Researcher: The target is a universal stress protein from Pseudomonadota: MYRRILVPVDGSAAASQGLDEAIELASNLKARLRLVHVVEPIVMMPAEAMAGAVIELAEGIRQAGSELLKECEQQVAKAGVEVDRALIEALGRSAGECVVKEAEEAKADLIVCGTHGRRGVRRLLMGSDAEYIVRRAPVPVLLVRHRPSAAAEAA

The starting minibinder is: MSKYEGIEVYDLKNGKYESLDDALKKGKVKGVEKFDDDLLIIEFPDDSAIVFSKELKKALIKVN

Backbone model:
């Protein structure tokens, strides 16, 4: 049934738990994962503000995102799950819009999102990107609720 | 009568599909709620949830 699973990653503990769940699911279903990371490089600045500093910041953001994706891709590969990755530049769109668009372009059958969880009304605890994905995705969305652990206390 | 006719969930532990109604009776699914007019939320005991269109005949994911 599910053969192509899209997994947004952002380096957070919530996204990491979403990835862990996606790996287990894909292993059981013999599906493959496509990992996506959305960056928002600074491309709209006043002309007098400077090209050099903006270029360096934007490249640093892209490089950090690429390194994150590579690390996540290695984790998936270690589990024996087929994987590829995409770094997506938002260009003024929200991360949720970018994820939905990529799911359509990659012909994903499922999106797996890690979310932060706090007690309260379940639907009200989704962030705006997660809510956009849930409402607009052309495919089912698995929401994986993250709970803080001792390992996540480092910050 | 079945409230969720044609909707199935996959039981990862047993490796097979079962009806959403049966999964609810057995406690493998914690709850089902409407989300807007055309979406359903299936909540699992581990607090994960899947959101999907009612037009889909199969919804997947059971975590034991």
């Amino acid at each position: 049934m599910y053969r192509r699973i899209l997994v947004p990653v952002d380096g957070s503990a919530a996204a990491s738990q979403g990835l862990d769940e996606a790996i287990e699911l894909a292993s059981n279903l013999k599906a493959r994962l496509r990992l996506v990371h959305v960056v928002e490089p600074i491309v709209m600045m006043p002309a007098e503000a400077m090209a050099g500093a903006v270029i360096e910041l934007a490249e640093g953001i892209r490089q950090a995102g690429s390194e994150l994706l590579k690390e996540c891709e290695q984790q998936v590969a270690k589990a024996g799950v087929e994987v590829d990755r995409a770094l997506i530049e938002a260009l003024g769109r929200s991360a949720g819009e970018c994820v939905v668009k990529e799911a359509e372009e990659a012909k994903a059958d499922l999106i797996v999102c890690g979310t932060h969880g706090r007690r309260g009304v379940r639907r009200l605890l989704m962030g705006s990107d997660a809510e956009y994905i849930v409402r607009r995705a052309p495919v089912p969305v698995l929401l994986v609720r993250h709970r803080p652990s001792a390992a996540a206390e480092a910050a | 009568m079945s409230k969720y006719e044609g909707i199935e969930v996959y039981d990862l532990k047993n490796g097979k599909y079962e009806s959403l109604d049966d999964a609810l009776k057995k406690g493998k699914v914690k709850g089902v709620e409407k989300f807007d007019d055309d979406l359903l939320i299936i909540e699992f005991p581990d607090d994960s949830a899947i959101v999907f269109s009612k037009e889909l005949k199969k919804a997947l994911i059971k975590v034991n």

Modeller: Every structure and binding outcome here is computed, not measured.

Researcher: What does the binder edit A59→L do?

Modeller: It is predicted to be neutral. In the binder's sixth strand, alanine and leucine both only graze target Y2, so the larger side chain adds little. The starting design remains the parent sequence, against which edits are compared.

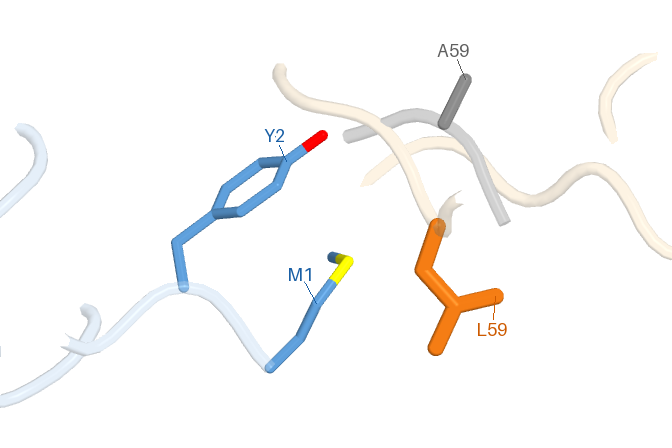
A59→L beside target M1 and Y2, with the old side chain gray, the new one orange and target residues blue. In every panel, a dashed line is a polar contact in that particular model; the discussion ignores those that don't recur across predictions.

Researcher: And D36→E, in the third strand?

Modeller: Predicted binding is unchanged, and the edit is not kept. Aspartate already forms a salt bridge with target R135. Glutamate preserves it and also rests against the arginine, which suggests that either acid can reach this partner.

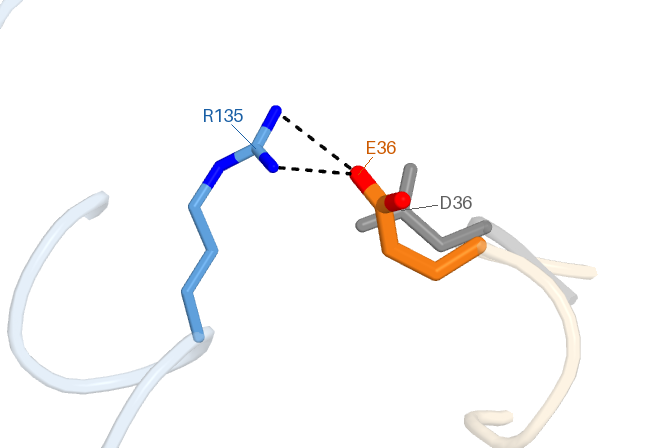
D36→E beside target R135.

Researcher: What about D11→F with S48→E?

Modeller: The pair comes out behind in the prediction and is dropped. Binder position 11 has no lasting target contact either way. S48, in the fifth strand, lightly brushes target L142, L143 and V144, whereas glutamate puts a negative charge near target E21. Repulsion or added bulk could be responsible, though the edits are not separated.

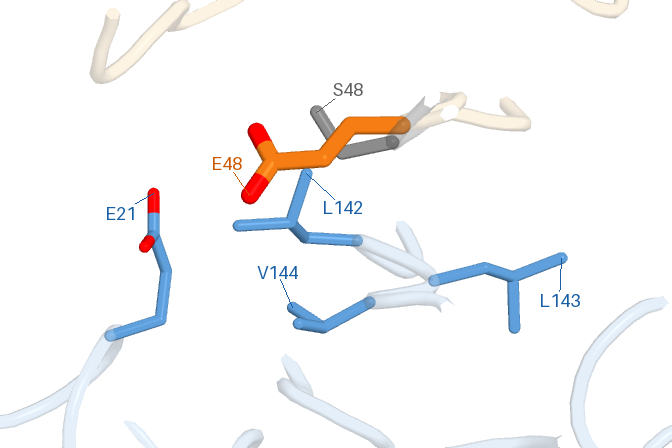
S48→E with target E21, L142, L143 and V144.

Researcher: How do V51→M and F52→Y fare together?

Modeller: They are predicted to be strongly deleterious. In the parent sequence, binder V51 lies against target V134 and hydrogen bonds to V141, backbone to backbone, while binder F52 covers target P140. The variant cannot be placed reliably on the target, so there are no new contacts to interpret. This stretch of the fifth strand may have little tolerance for larger side chains.

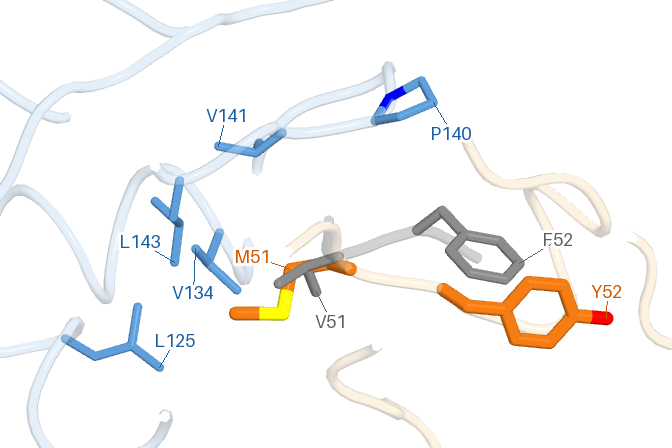
V51→M and F52→Y with target L125, V134, P140, V141 and L143.

Researcher: And Y17→I with A49→T?

Modeller: Predicted binding is reduced. Binder I17 sits against target M1, which the tyrosine only skimmed, and binder position 49 keeps its main-chain hydrogen bond to target L143. Those contacts do not explain the loss, and the parent sequence stays.

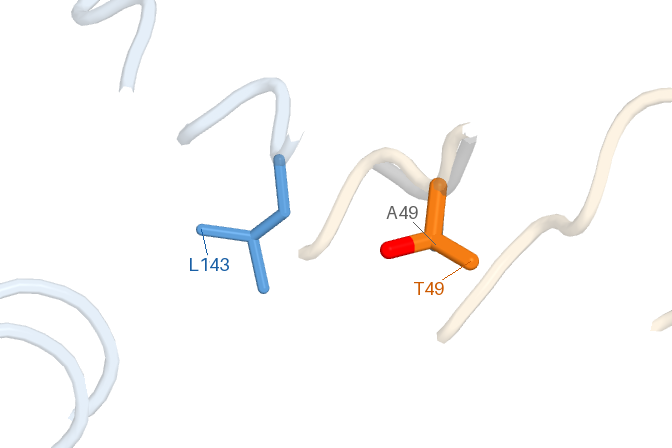
A49→T beside target L143.

Researcher: What happens with L39→Y and K58→I?

Modeller: That variant is expected to be a weaker binder. Binder L39, in the fourth strand, lightly touches target V134 and R135, and tyrosine leans more fully on V134. Binder position 58 goes from no steady contact to grazing target Y2. Added contact evidently need not help, and the source of the penalty is unclear.

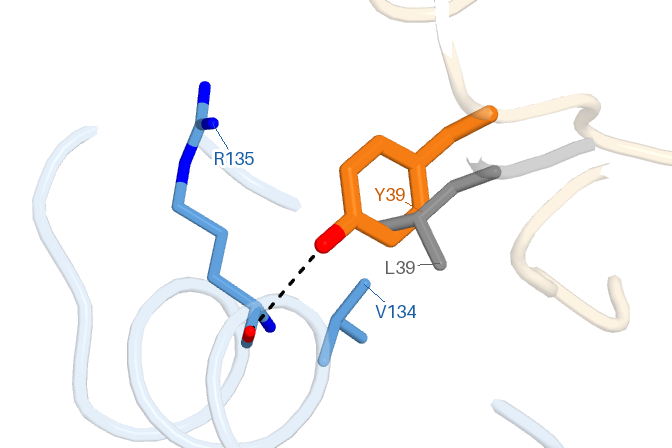
L39→Y with target V134 and R135.

Researcher: What about L39→I, paired with D47→R?

Modeller: The combination is predicted to be deleterious. Binder I39 settles against target R135. Binder D47, however, lies along target R145 and forms a salt bridge with R147, while arginine loses that bridge and hardly reaches R145. A positive charge facing these arginines is a plausible cause, although I39 may contribute.

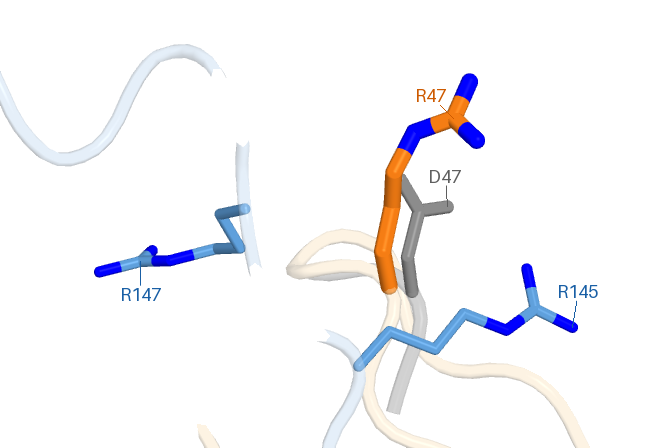
D47→R with target R145 and R147.

Researcher: And A49→S together with A59→L?

Modeller: They come out behind in the prediction. Since A59→L alone is neutral, suspicion falls on the serine. The backbone bond to target L143 survives, as does the faint contact with target Y2, so the contacts give no reason. With threonine also in a losing pair, binder position 49 may disfavor a hydroxyl group.

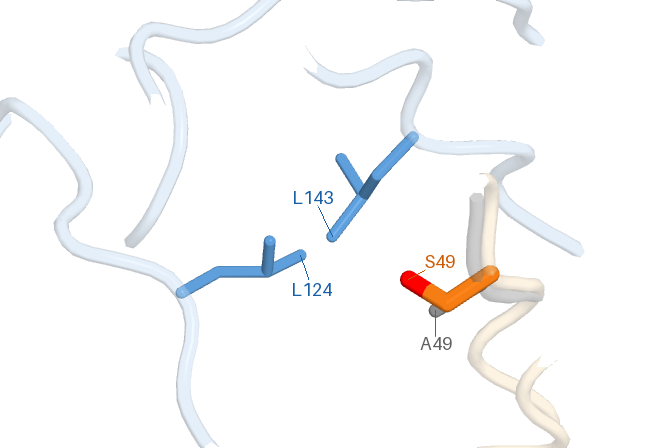
A49→S with target L124 and L143.

Researcher: What does I41→A do, in the fourth strand?

Modeller: Predicted binding is improved. Isoleucine has no steady target contact, yet alanine nestles against target V121. Binder F35 also shifts from target M126 to L125, and binder Y10 leaves target L29. The smaller side chain may let this face of the sheet seat more comfortably. The parent sequence now carries A41.

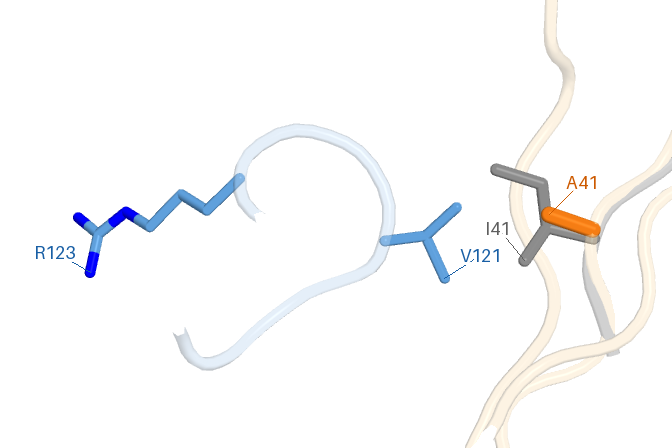
I41→A with target V121 and R123.

Researcher: How about F35→I with I50→Y?

Modeller: The pair falls far behind in the prediction. Binder F35 spans target L125, V134 and R135, but isoleucine reaches only L125. At binder position 50, tyrosine keeps target L142 while trading P140 for Y2. Both edits disturb hydrophobic contacts, so either could be costly, and neither is kept.

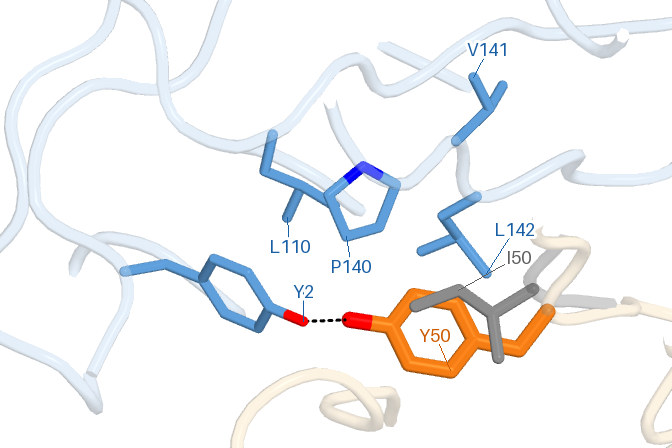
I50→Y with target Y2, L110, P140, V141 and L142.

Researcher: And G15→K with S53→R?

Modeller: Together they are predicted to be beneficial. Neither original residue holds a steady contact, and nor does the new lysine. Binder R53, in the fifth strand, hydrogen bonds to the backbone of target R135, plausibly because arginine reaches a carbonyl that serine cannot. Binder N14 and K58 also gain contact with target M1, so the credit cannot be assigned to one edit. Both join the parent sequence.

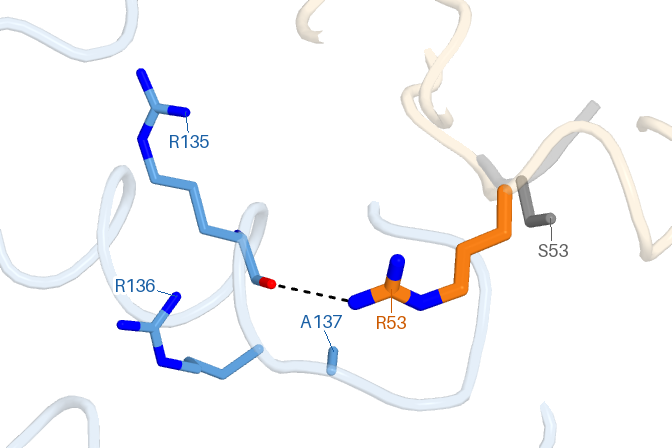
S53→R with target R135, R136 and A137.

Researcher: What comes of D47→Y with A59→I?

Modeller: Predicted binding is reduced, so both are set aside. In the current parent sequence, binder D47 forms salt bridges with target R119, R145 and R147. Tyrosine still lies against R145 and R147 but has no charge to offer them. Binder position 59 remains at the fringe of target Y2, making the lost acid the likelier explanation.

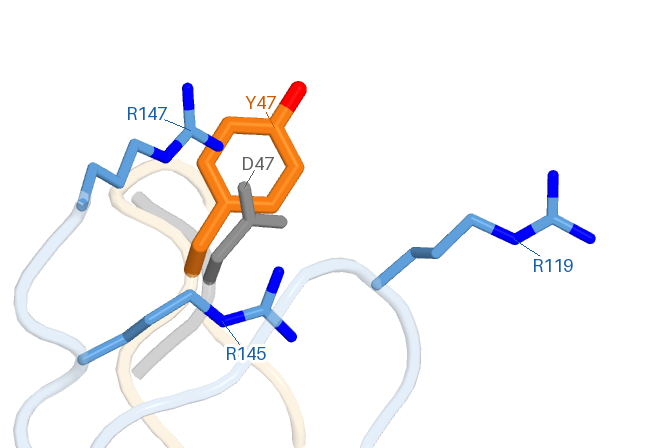
D47→Y with target R119, R145 and R147.

Researcher: And Y10→R with F52→E?

Modeller: This is expected to be a much weaker binder. Binder Y10, in the first strand, rests on target M1, whereas arginine merely brushes target L29. Binder E52 still meets target P140, but puts a carboxylate where an aromatic ring covered the proline. Charged groups are costly to shield from water, which could count against either edit.

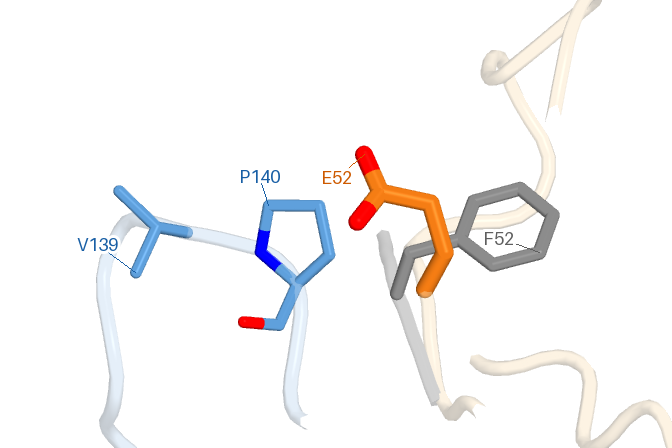
F52→E with target V139 and P140.

Researcher: What about E33→D with F44→M?

Modeller: The pair comes out ahead in the prediction and enters the parent sequence. Binder position 33 loses its salt bridge to target R122, and binder position 44 loses a slight contact with target L142, so local contacts do not explain the gain. Elsewhere, binder Y10 and L12 now meet target L29, and L12 also meets target L25. The binder may sit better against that helix.

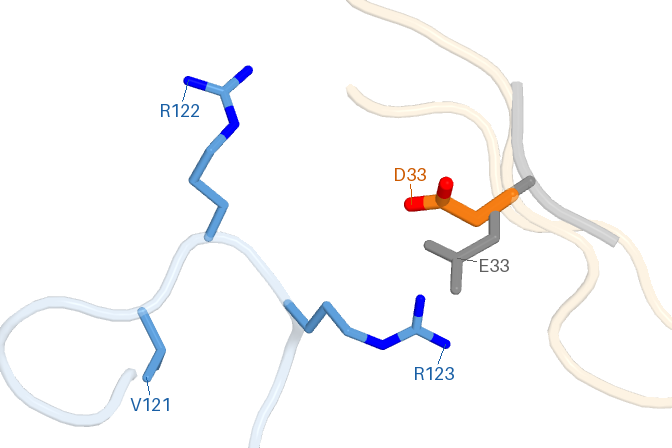
E33→D with target V121, R122 and R123.

Researcher: What does I50→Y do on its own?

Modeller: Predicted binding is sharply reduced. Isoleucine fits against target P140 and L142, while tyrosine again gives up P140, this time reaching target L110 alongside L142. Binder K15 also loses the hydrogen bonds it now makes to target N28 in the parent sequence. This edit is therefore damaging even with binder F35 intact, probably because the long polar ring fits poorly in a compact nonpolar site.

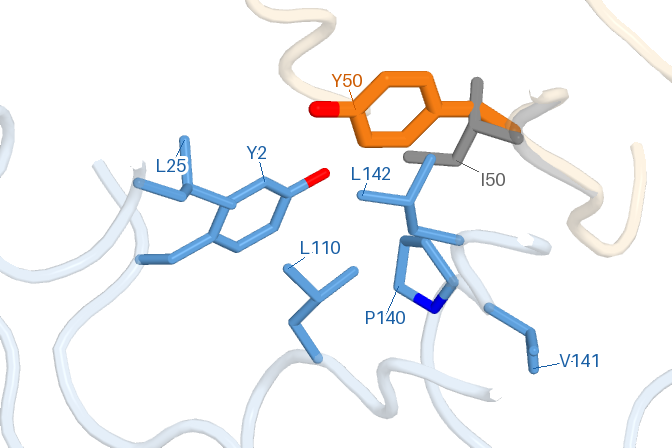
I50→Y with target Y2, L25, L110, P140, V141 and L142.

Researcher: And S48→R alone?

Modeller: It is predicted to be highly deleterious. Serine only skims target L142 through V144, while arginine gains a salt bridge with target E21. Yet binder K15 loses its bonds to target N28, hinting at a shifted fit. Since glutamate here also belongs to a losing variant, size is a more consistent explanation than the sign of the charge.

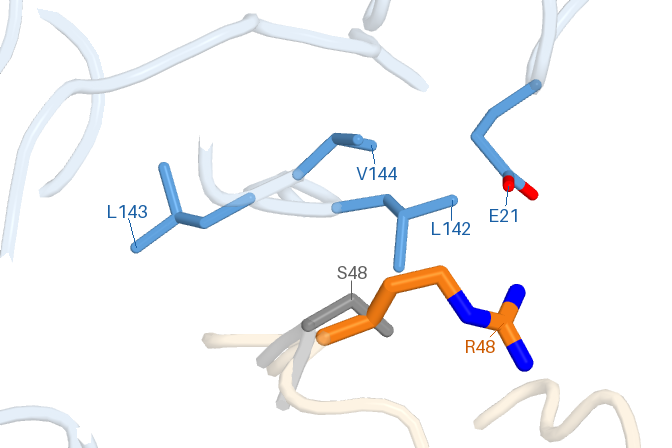
S48→R with target E21, L142, L143 and V144.

Researcher: How do L39→M and I50→R fare?

Modeller: They come out far behind in the prediction. In the parent sequence, binder L39 contacts target R135, and binder I50 contacts target P140 and L142. No trustworthy arrangement emerges for the variant. A long, charged side chain in the nonpolar site at position 50 is a reasonable suspect, but methionine is not cleared.

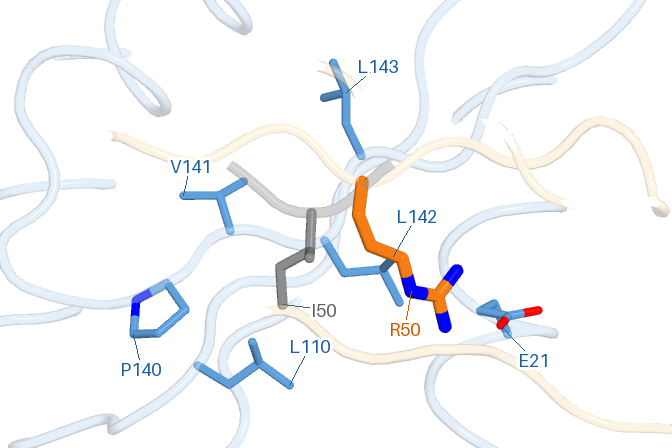
I50→R with target E21, L110, P140, V141, L142 and L143.

Researcher: Which design ranks highest overall?

Modeller: The one carrying G15→K, E33→D, I41→A, F44→M and S53→R. It has a confidently modelled interface and is expected to be a much stronger binder than the start: MSKYEGIEVYDLKNKKYESLDDALKKGKVKGVDKFDDDLLAIEMPDDSAIVFRKELKKALIKVN

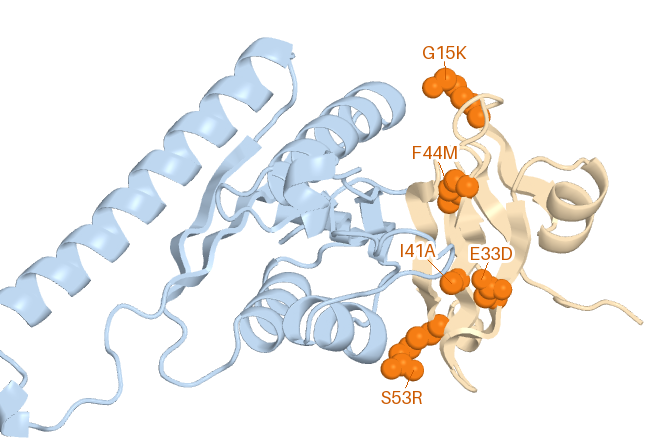
The final complex, with the target pale blue, the binder pale orange and side chains that differ from the start as orange spheres.

Researcher: So what does this target want from a binder?

Modeller: The predictions favor a strand that pairs with the target's own, with binder A49 and V51 bonding to the backbone of target L143 and V141. Nonpolar side chains surround that pairing: binder I50 on target P140 and L142, binder F52 on P140, and binder V51 and F35 on target V134. Binder Y10 and L12 cover the target helix around L25 and L29.

Around this core, they favor acids facing target arginines, with either aspartate or glutamate at binder position 36 for R135 and aspartate at 47 for R147. Binder R53 adds a hydrogen bond to the target backbone, and small residues suit binder positions 41, 48 and 49.

They disfavor tyrosine at binder position 50 and arginine at 48, even though the latter gains a salt bridge. Less certainly, because the edits come in pairs, they also disfavor charge at 50 or 52, a hydroxyl at 49, enlarging 51 and 52 together, and removing the acid at 47.